The starting design is a 113-residue nanobody that sits against the strands and a neighbouring helix end of its target, an ArnR1-like winged helix-turn-helix domain-containing protein from unclassified Theionarchaea.

Target sequence: MVTEDDFFQVLGAKDTMKILEYLNQHGGGFYTDLTEVTNTFTVNMRLRELLLFNLIQDHELENGEKWYSLTEKGQQIVELMKDLVKLVGRCSNG

Starting nanobody: EVQLVESGGGVVQPGGSLRLSCVASRIDISYNVMAWYRQTPGNQRDWLATILSGSYTNYADSVKGRFTVSRDNAKNTVYLQMNSLRPEDTALYYCRDPTNSYWGQGTLVTVSS

Structure prediction before any mutation:
């Protein structure tokens, strides 16, 4: 069972939202696409955590490559996070 | 040269249906990830649907339940079946091969009375 602290720590990391936003904007992506968003070390850690939380899923393709995509829960989390950012975004500070 | 050619766009009334096709040439897309996007003037291209080599499909929330992506490997073609169309679905629709970052030229869908 994942704790609330573990969940917020993962969601609060800057590279977490970069990865989730990429997957949301493109409907998924390859591992190499994600390493362009951040770096190999970070991608390896985040993919493990996001898979554990069931926010993303992987699909093994015929050539052995994996395609990562948001789960339904992951899509909901991204939308909620976008709403939170809107509330506290730079344009809303006025 | 590799080409993705979309077709099937047109003018339709709200609540109507259209089926878009994306035919690939000079590349075998049978095992590729393929995706559909759309774009309205002044906006970025929005992802709509993805289909993997197997039966897995994934959809953006805005079209889930109304749009269905499918493929016919014998025809090297990917389809987008669009049902219950709304005026906000009016856009230029593109297919994409994410592996190679190829885009088609798009097919226009207009939903109006």
């Amino acid at each position: 069972m994942v704790t609330e602290d573990d969940f917020f720590q993962v969601l609060g990391a800057k590279d977490t939202m970069k990865i989730l936003e990429y997957l949301n904007q493109h409907g998924g992506g390859f591992y190499t696409d994600l390493t362009e968003v951040t770096n190999t070390f970070t991608v390896n850690m985040r993919l493990r955590e996001l898979l554990l939380f069931n926010l993303i899923q992987d699909h093994e393709l015929e050539n052995g490559e994996k395609w990562y995509s948001l789960t339904e829960k992951g899509q909901q989390i991204v939308e909620l996070m976008k709403d939170l950012v809107k509330l506290v975004g730079r344009c809303s500070n006025g | 040269e590799v080409q993705l050619v979309e077709s099937g766009g047109g003018v339709v009334q709200p609540g109507g249906s259209l089926r878009l096709s994306c035919v690939a040439s000079r590349i075998d897309i049978s095992y590729n990830v393929m995706a559909w996007y759309r774009q309205t003037p002044g906006n970025q291209r929005d992802w709509l649907a993805t289909i993997l080599s197997g039966s897995y499909t994934n959809y953006a929330d805005s079209v889930k339940g109304r749009f269905t992506v499918s493929r016919d490997n014998a025809k090297n073609t990917v389809y987008l079946q669009m049902n219950s169309l709304r005026p906000e679905d009016t856009a230029l629709y593109y297919c994409r091969d994410p592996t190679n970052s190829y885009w088609g030229q798009g097919t226009l869908v207009t939903v109006s009375s």

All structures and binding outcomes here are computed predictions, not measurements. Numbering is sequential along each chain, following no antibody scheme, and mutations are always in the nanobody.

The nanobody's Val33, Thr50, Leu52 and Pro98 gather around target Trp67, while its Leu52 and Tyr56 cover target His59. Framework residues Tyr37 and Trp47 meet target His26.

## Round 1: Position 52

Mutating Leu52 to Asn in CDR2 is predicted to diminish binding sharply. Leucine rests against the rings of target His59 and Trp67, which a polar amide probably covers poorly. The variant cannot be placed reliably, so its contacts are unknown, and the starting design remains the incumbent.

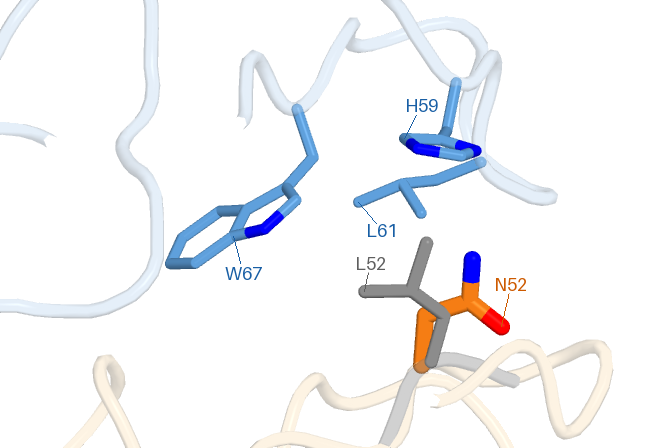
Leu52 to Asn, overlaid on the earlier pose, with the old side chain gray, the new one orange and target His59, Leu61 and Trp67 blue. These views use one predicted model apiece and draw its polar contacts as dashes; the discussion ignores those that don't recur across predictions.

## Round 2: Two tyrosines

With Tyr31 to Thr in CDR1 and Tyr56 to Val in CDR2, computed binding goes down. Thr31 still meets target Glu62. Val56 keeps target His59 but gives up the tyrosine's packing on Gln57 and its hydrogen bonds to Gln57 and Ser69. The shorter reach may outweigh new framework hydrogen bonds to target Gln25 and His26, though neither mutation is tested alone.

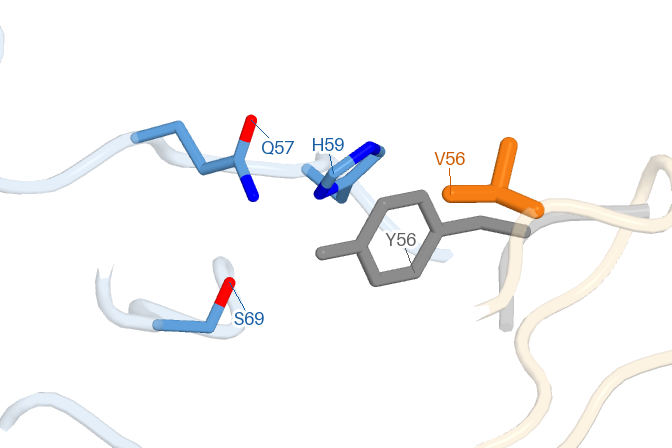
Tyr56 to Val, with target Gln57, His59 and Ser69.

## Round 3: Positions 33, 52 and 58

A variant combining Val33 to Leu in CDR1 with Leu52 to Tyr and Asn58 to Ser in CDR2 is predicted to bind far more weakly. No dependable complex emerges. Asn58 is only marginally engaged, whereas Val33 and Leu52 both lie against target Trp67, so enlarging them may crowd that ring.

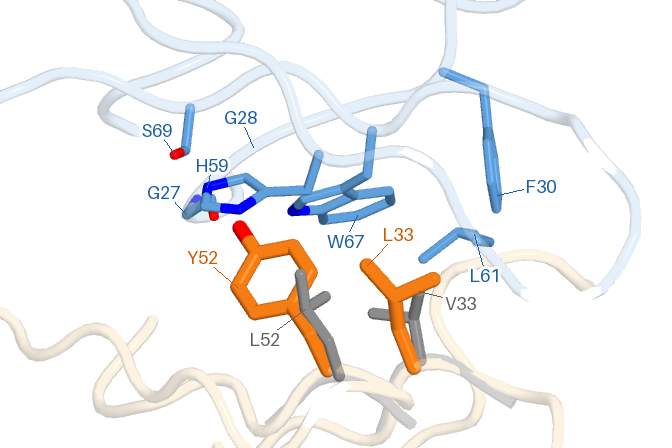
Leu52 to Tyr and Val33 to Leu, overlaid on the earlier pose near target His59, Leu61 and Trp67.

## Round 4: Positions 54 and 98

Together, Gly54 to Asp in CDR2 and Pro98 to Gln in CDR3 are predicted to boost binding greatly. Where glycine has no lasting contact, Asp54 hydrogen-bonds to target His59 and packs against it and Leu61. Gln98 trades proline's contact with target Trp67 for hydrogen bonds to the backbone of His26 and Gly28, plausibly because glutamine has donors that proline lacks. Either mutation could drive the gain, and both enter the incumbent.

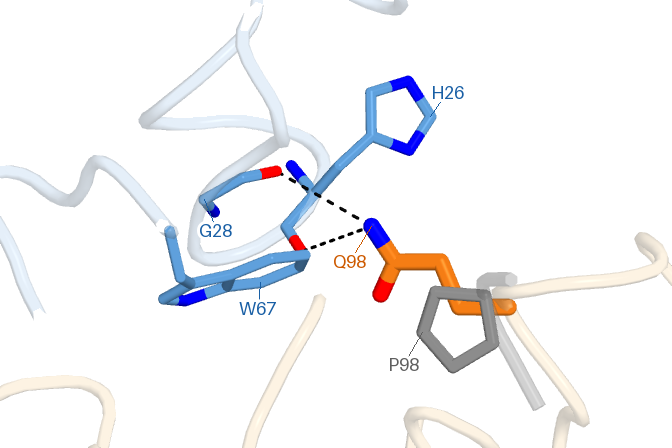
Pro98 to Gln, with target His26, Gly28 and Trp67.

## Round 5: Positions 54 and 59

Computed binding goes down steeply with Asp54 to Tyr and Tyr59 to Trp in CDR2. Tyr54 loses the aspartate's hold on target His59 and Leu61, and the nanobody's Thr50 comes off target Trp67. Either ring at 59 merely grazes target Gln75, making position 54 the likelier cause.

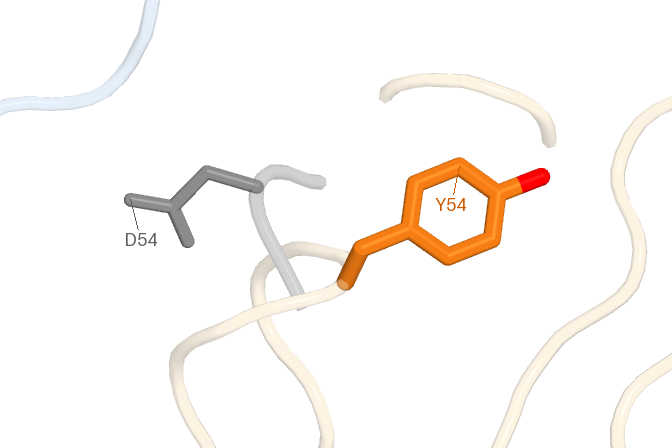
Asp54 to Tyr, with the old binder overlaid on the new pose and no target residue near enough to draw.

## Round 6: Positions 56, 58 and 99

The nanobody is predicted to bind more tightly with Tyr56 to Trp, Asn58 to Gln and Thr99 to Asn. By now Tyr56 contacts only target His59, and the broader indole spans Gln57 too. Gln58, a methylene longer than asparagine, turns glancing contacts into hydrogen bonds with target Ser69 and the Leu70 backbone.

In CDR3, Asn99 meets target Phe30, from which Thr99 has drifted, and the nanobody's Thr50 gains a hydrogen bond to the target's Gly27 backbone. All three mutations carry forward, their separate contributions unresolved.

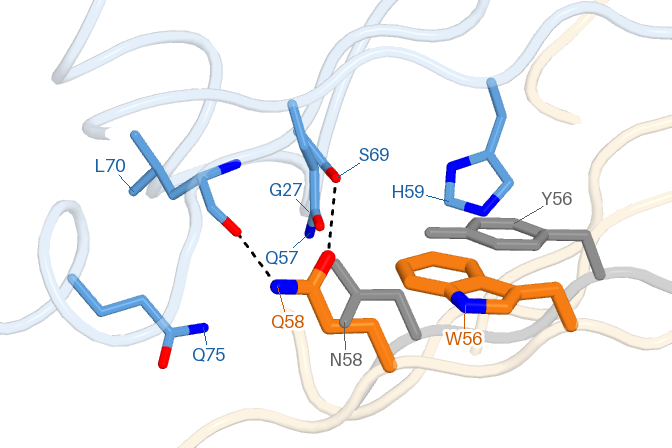
Asn58 to Gln and Tyr56 to Trp, near target Gln57, His59, Ser69 and Leu70.

## Round 7: Position 101

Ser101 to Lys in CDR3 sends computed binding up. Serine makes no consistent contact, while the long, positively charged lysine forms a salt bridge with target Asp33. That pairing probably explains the gain, and Lys101 joins the incumbent.

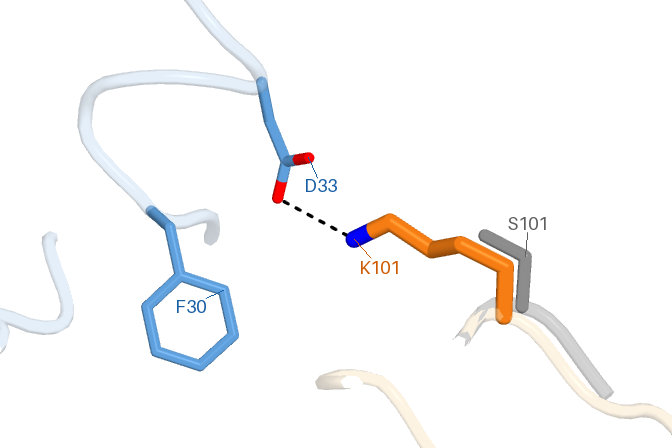
Ser101 to Lys, with target Phe30 and Asp33.

## Round 8: Position 52 in a new background

Leu52 to Asn, applied to this incumbent, is predicted to diminish binding. Leucine touches target His59, Leu61 and Trp67, but asparagine retains only Leu61. A new salt bridge from the nanobody's Lys64 to target Glu72 apparently cannot repay the lost nonpolar packing, so Leu52 stays.

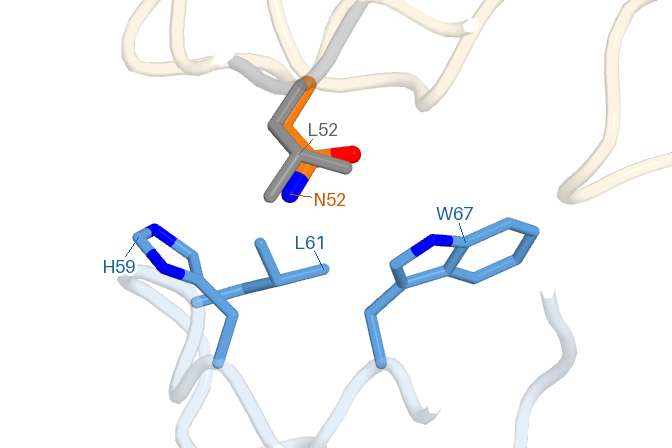
Leu52 to Asn, with target His59, Leu61 and Trp67.

## Round 9: Three aromatic substitutions

Combining Leu52 to Phe, Asp54 to Phe and Arg96 to Tyr makes computed binding fall a long way. The variant has no trustworthy placement to explain why. In the incumbent, Asp54 now only brushes target His59, as CDR3's Arg96 does target His26. Leu52 is closely surrounded, but added bulk at any of these sites could be responsible.

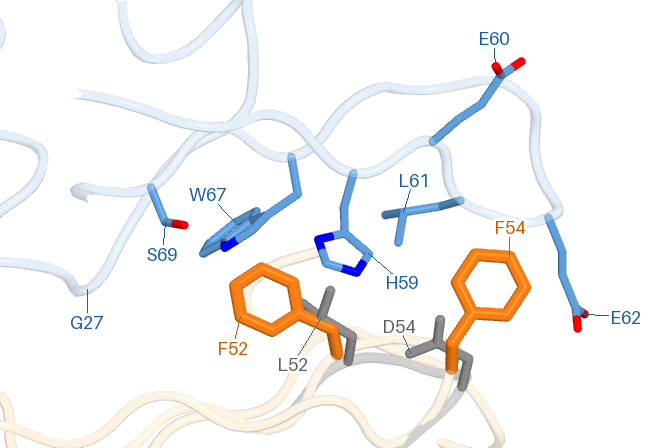
Asp54 to Phe and Leu52 to Phe, overlaid on the earlier pose near target His59, Leu61 and Trp67.

## Round 10: Positions 52 and 58

With Leu52 to Phe and Gln58 to Asn, the design is predicted to bind much more weakly. Phe52 keeps leucine's partners, but Asn58 loses the hydrogen bonds to target Ser69 and Leu70. The nanobody's Thr50 also lets go of target Gly27 and Trp67, and its Trp56 of target Gln57. The shorter amide, the larger ring or both may unseat CDR2.

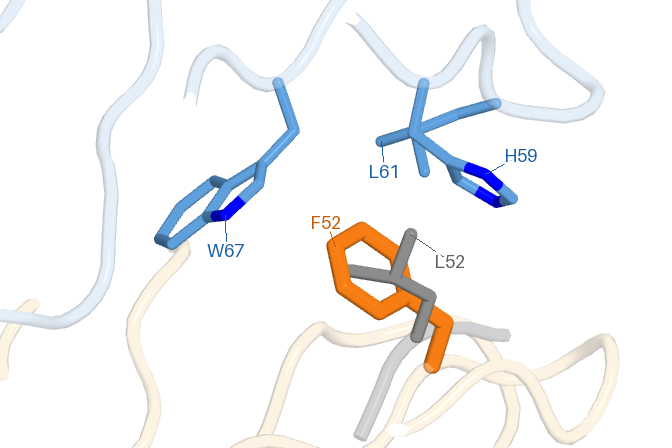
Leu52 to Phe, with target His59, Leu61 and Trp67.

## Round 11: Along CDR2

Leu52 to Val, Ser53 to Gln and Trp56 to Ser are jointly predicted to diminish binding severely. Val52 no longer reaches target Leu61, and Ser56 leaves target Gln57 and scarcely meets His59. Gln53 adds a hydrogen bond to the target's Glu60 backbone, while Thr50 loses its own to target Gly27. The smaller side chains probably leave too much of the target's strands uncovered.

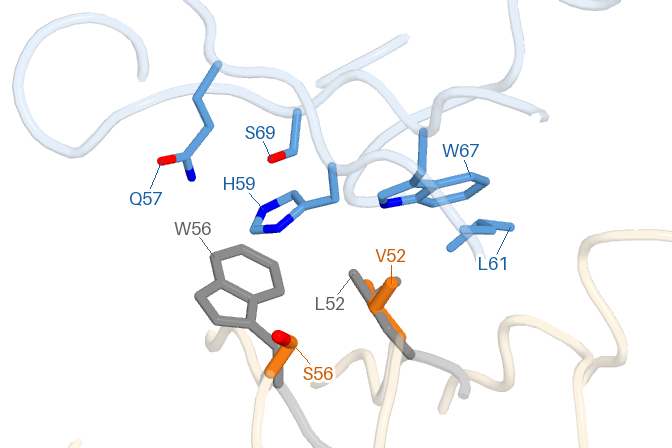
Leu52 to Val and Trp56 to Ser, near target Gln57, His59, Leu61 and Trp67.

## Round 12: Position 31

Tyr31 to Asp leaves computed binding essentially unchanged. Packing against target Glu62 disappears, which suggests that this contact contributes little. The incumbent keeps Tyr31.

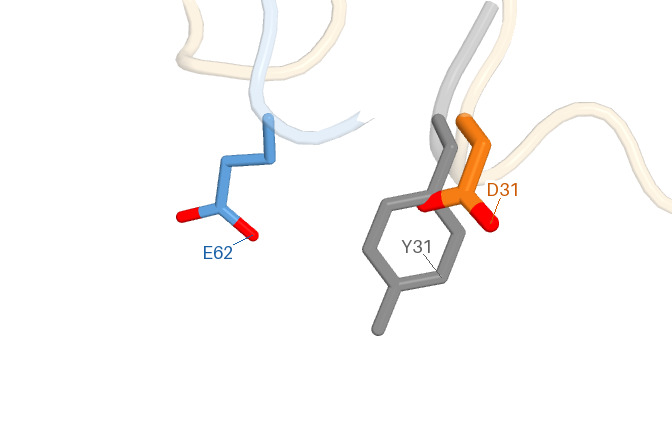
Tyr31 to Asp, with target Glu62.

## Round 13: Position 54

On its own, Asp54 to Tyr is predicted to diminish binding. A faint contact with target His59 gives way to no stable contact, which hardly explains the drop. The nanobody's Trp56 also loses target Gln57, so the ring may act indirectly by shifting the loop.

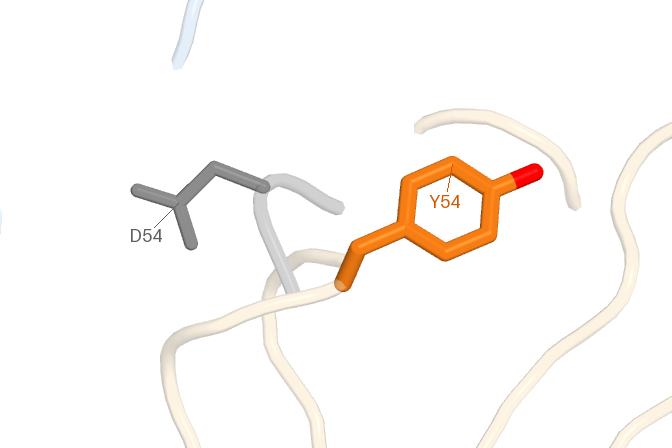
Asp54 to Tyr, with the old binder superposed on the new pose and no target residue within drawing range.

## Round 14: Positions 31 and 54

Computed binding holds about level with Tyr31 to Phe and Asp54 to Asn. Phe31 lies against target Glu62 without needing a hydroxyl, and Asn54 sheds the slight contact with target His59. A negative charge at 54 thus seems dispensable here. Neither mutation is kept.

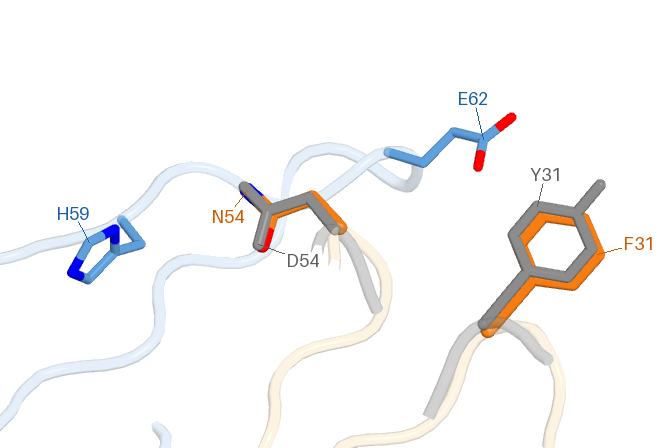
Tyr31 to Phe and Asp54 to Asn, with target His59 and Glu62.

## Round 15: Across the CDRs

A design bearing Val33 to Tyr, Tyr59 to His and Arg96 to His is predicted to bind far more weakly. Its position on the target is uncertain. In the incumbent, Val33 nestles against target Phe30 and Trp67 while the other two residues only skim the surface, so crowding at 33 is a plausible but unproven cause.

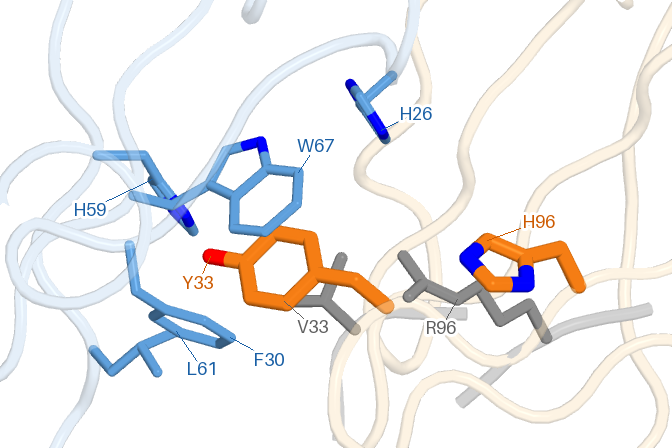
Val33 to Tyr and Arg96 to His, near target His26, Phe30 and Trp67.

## Round 16: Positions 56, 58 and 99 revisited

Trp56 to Ser, Gln58 to Tyr and Asn99 to Lys bring computed binding down. Ser56 forfeits most of the indole's packing, and Tyr58 hydrogen-bonds to target His59 in place of Ser69 and Leu70. The nanobody's Thr50 loses its bond to target Gly27. Lys99 keeps target Phe30 and adds a salt bridge to Glu65, and the nanobody's Arg96 bonds to target His26, but these gains seem insufficient.

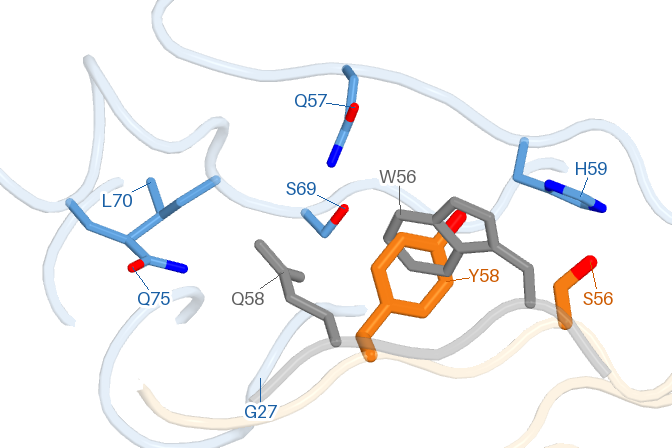
Gln58 to Tyr and Trp56 to Ser, near target Gln57, His59, Ser69 and Leu70.

## The resulting design

The best design is the incumbent from round 7, carrying Gly54 to Asp, Tyr56 to Trp, Asn58 to Gln, Pro98 to Gln, Thr99 to Asn and Ser101 to Lys. It is predicted to bind far more tightly than the start, with a confidently modelled interface.

Final nanobody: EVQLVESGGGVVQPGGSLRLSCVASRIDISYNVMAWYRQTPGNQRDWLATILSDSWTQYADSVKGRFTVSRDNAKNTVYLQMNSLRPEDTALYYCRDQNNKYWGQGTLVTVSS

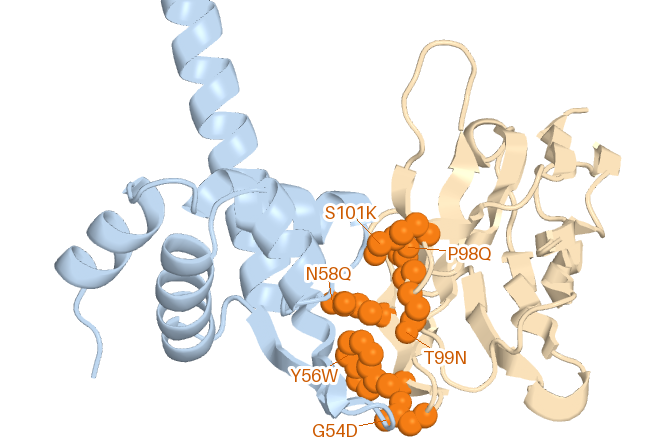
The whole final complex, with the target pale blue, the nanobody pale orange and side chains that differ from the start as orange spheres.

The predictions favor moderately sized aliphatic side chains, Val33 and Leu52, over the target's Phe30, His59, Leu61 and Trp67 patch, with Thr50 alongside and the unvaried Tyr37 and Trp47 on target His26. Around this core they favor a broad aromatic at 56 over target Gln57 and His59, glutamines at 58 and 98 that reach the target's backbone, and Asn99 beside target Phe30, although these preferences come from combined mutations. Lysine at 101, opposite target Asp33, is favored in its own right.

Position 54 appears to suit a small polar residue, Asp or Asn, and position 31 is permissive. The predictions argue against Asn at 52 and Tyr at 54 and, less directly, against resizing Leu52, enlarging Val33, shrinking Trp56 or replacing Gln58.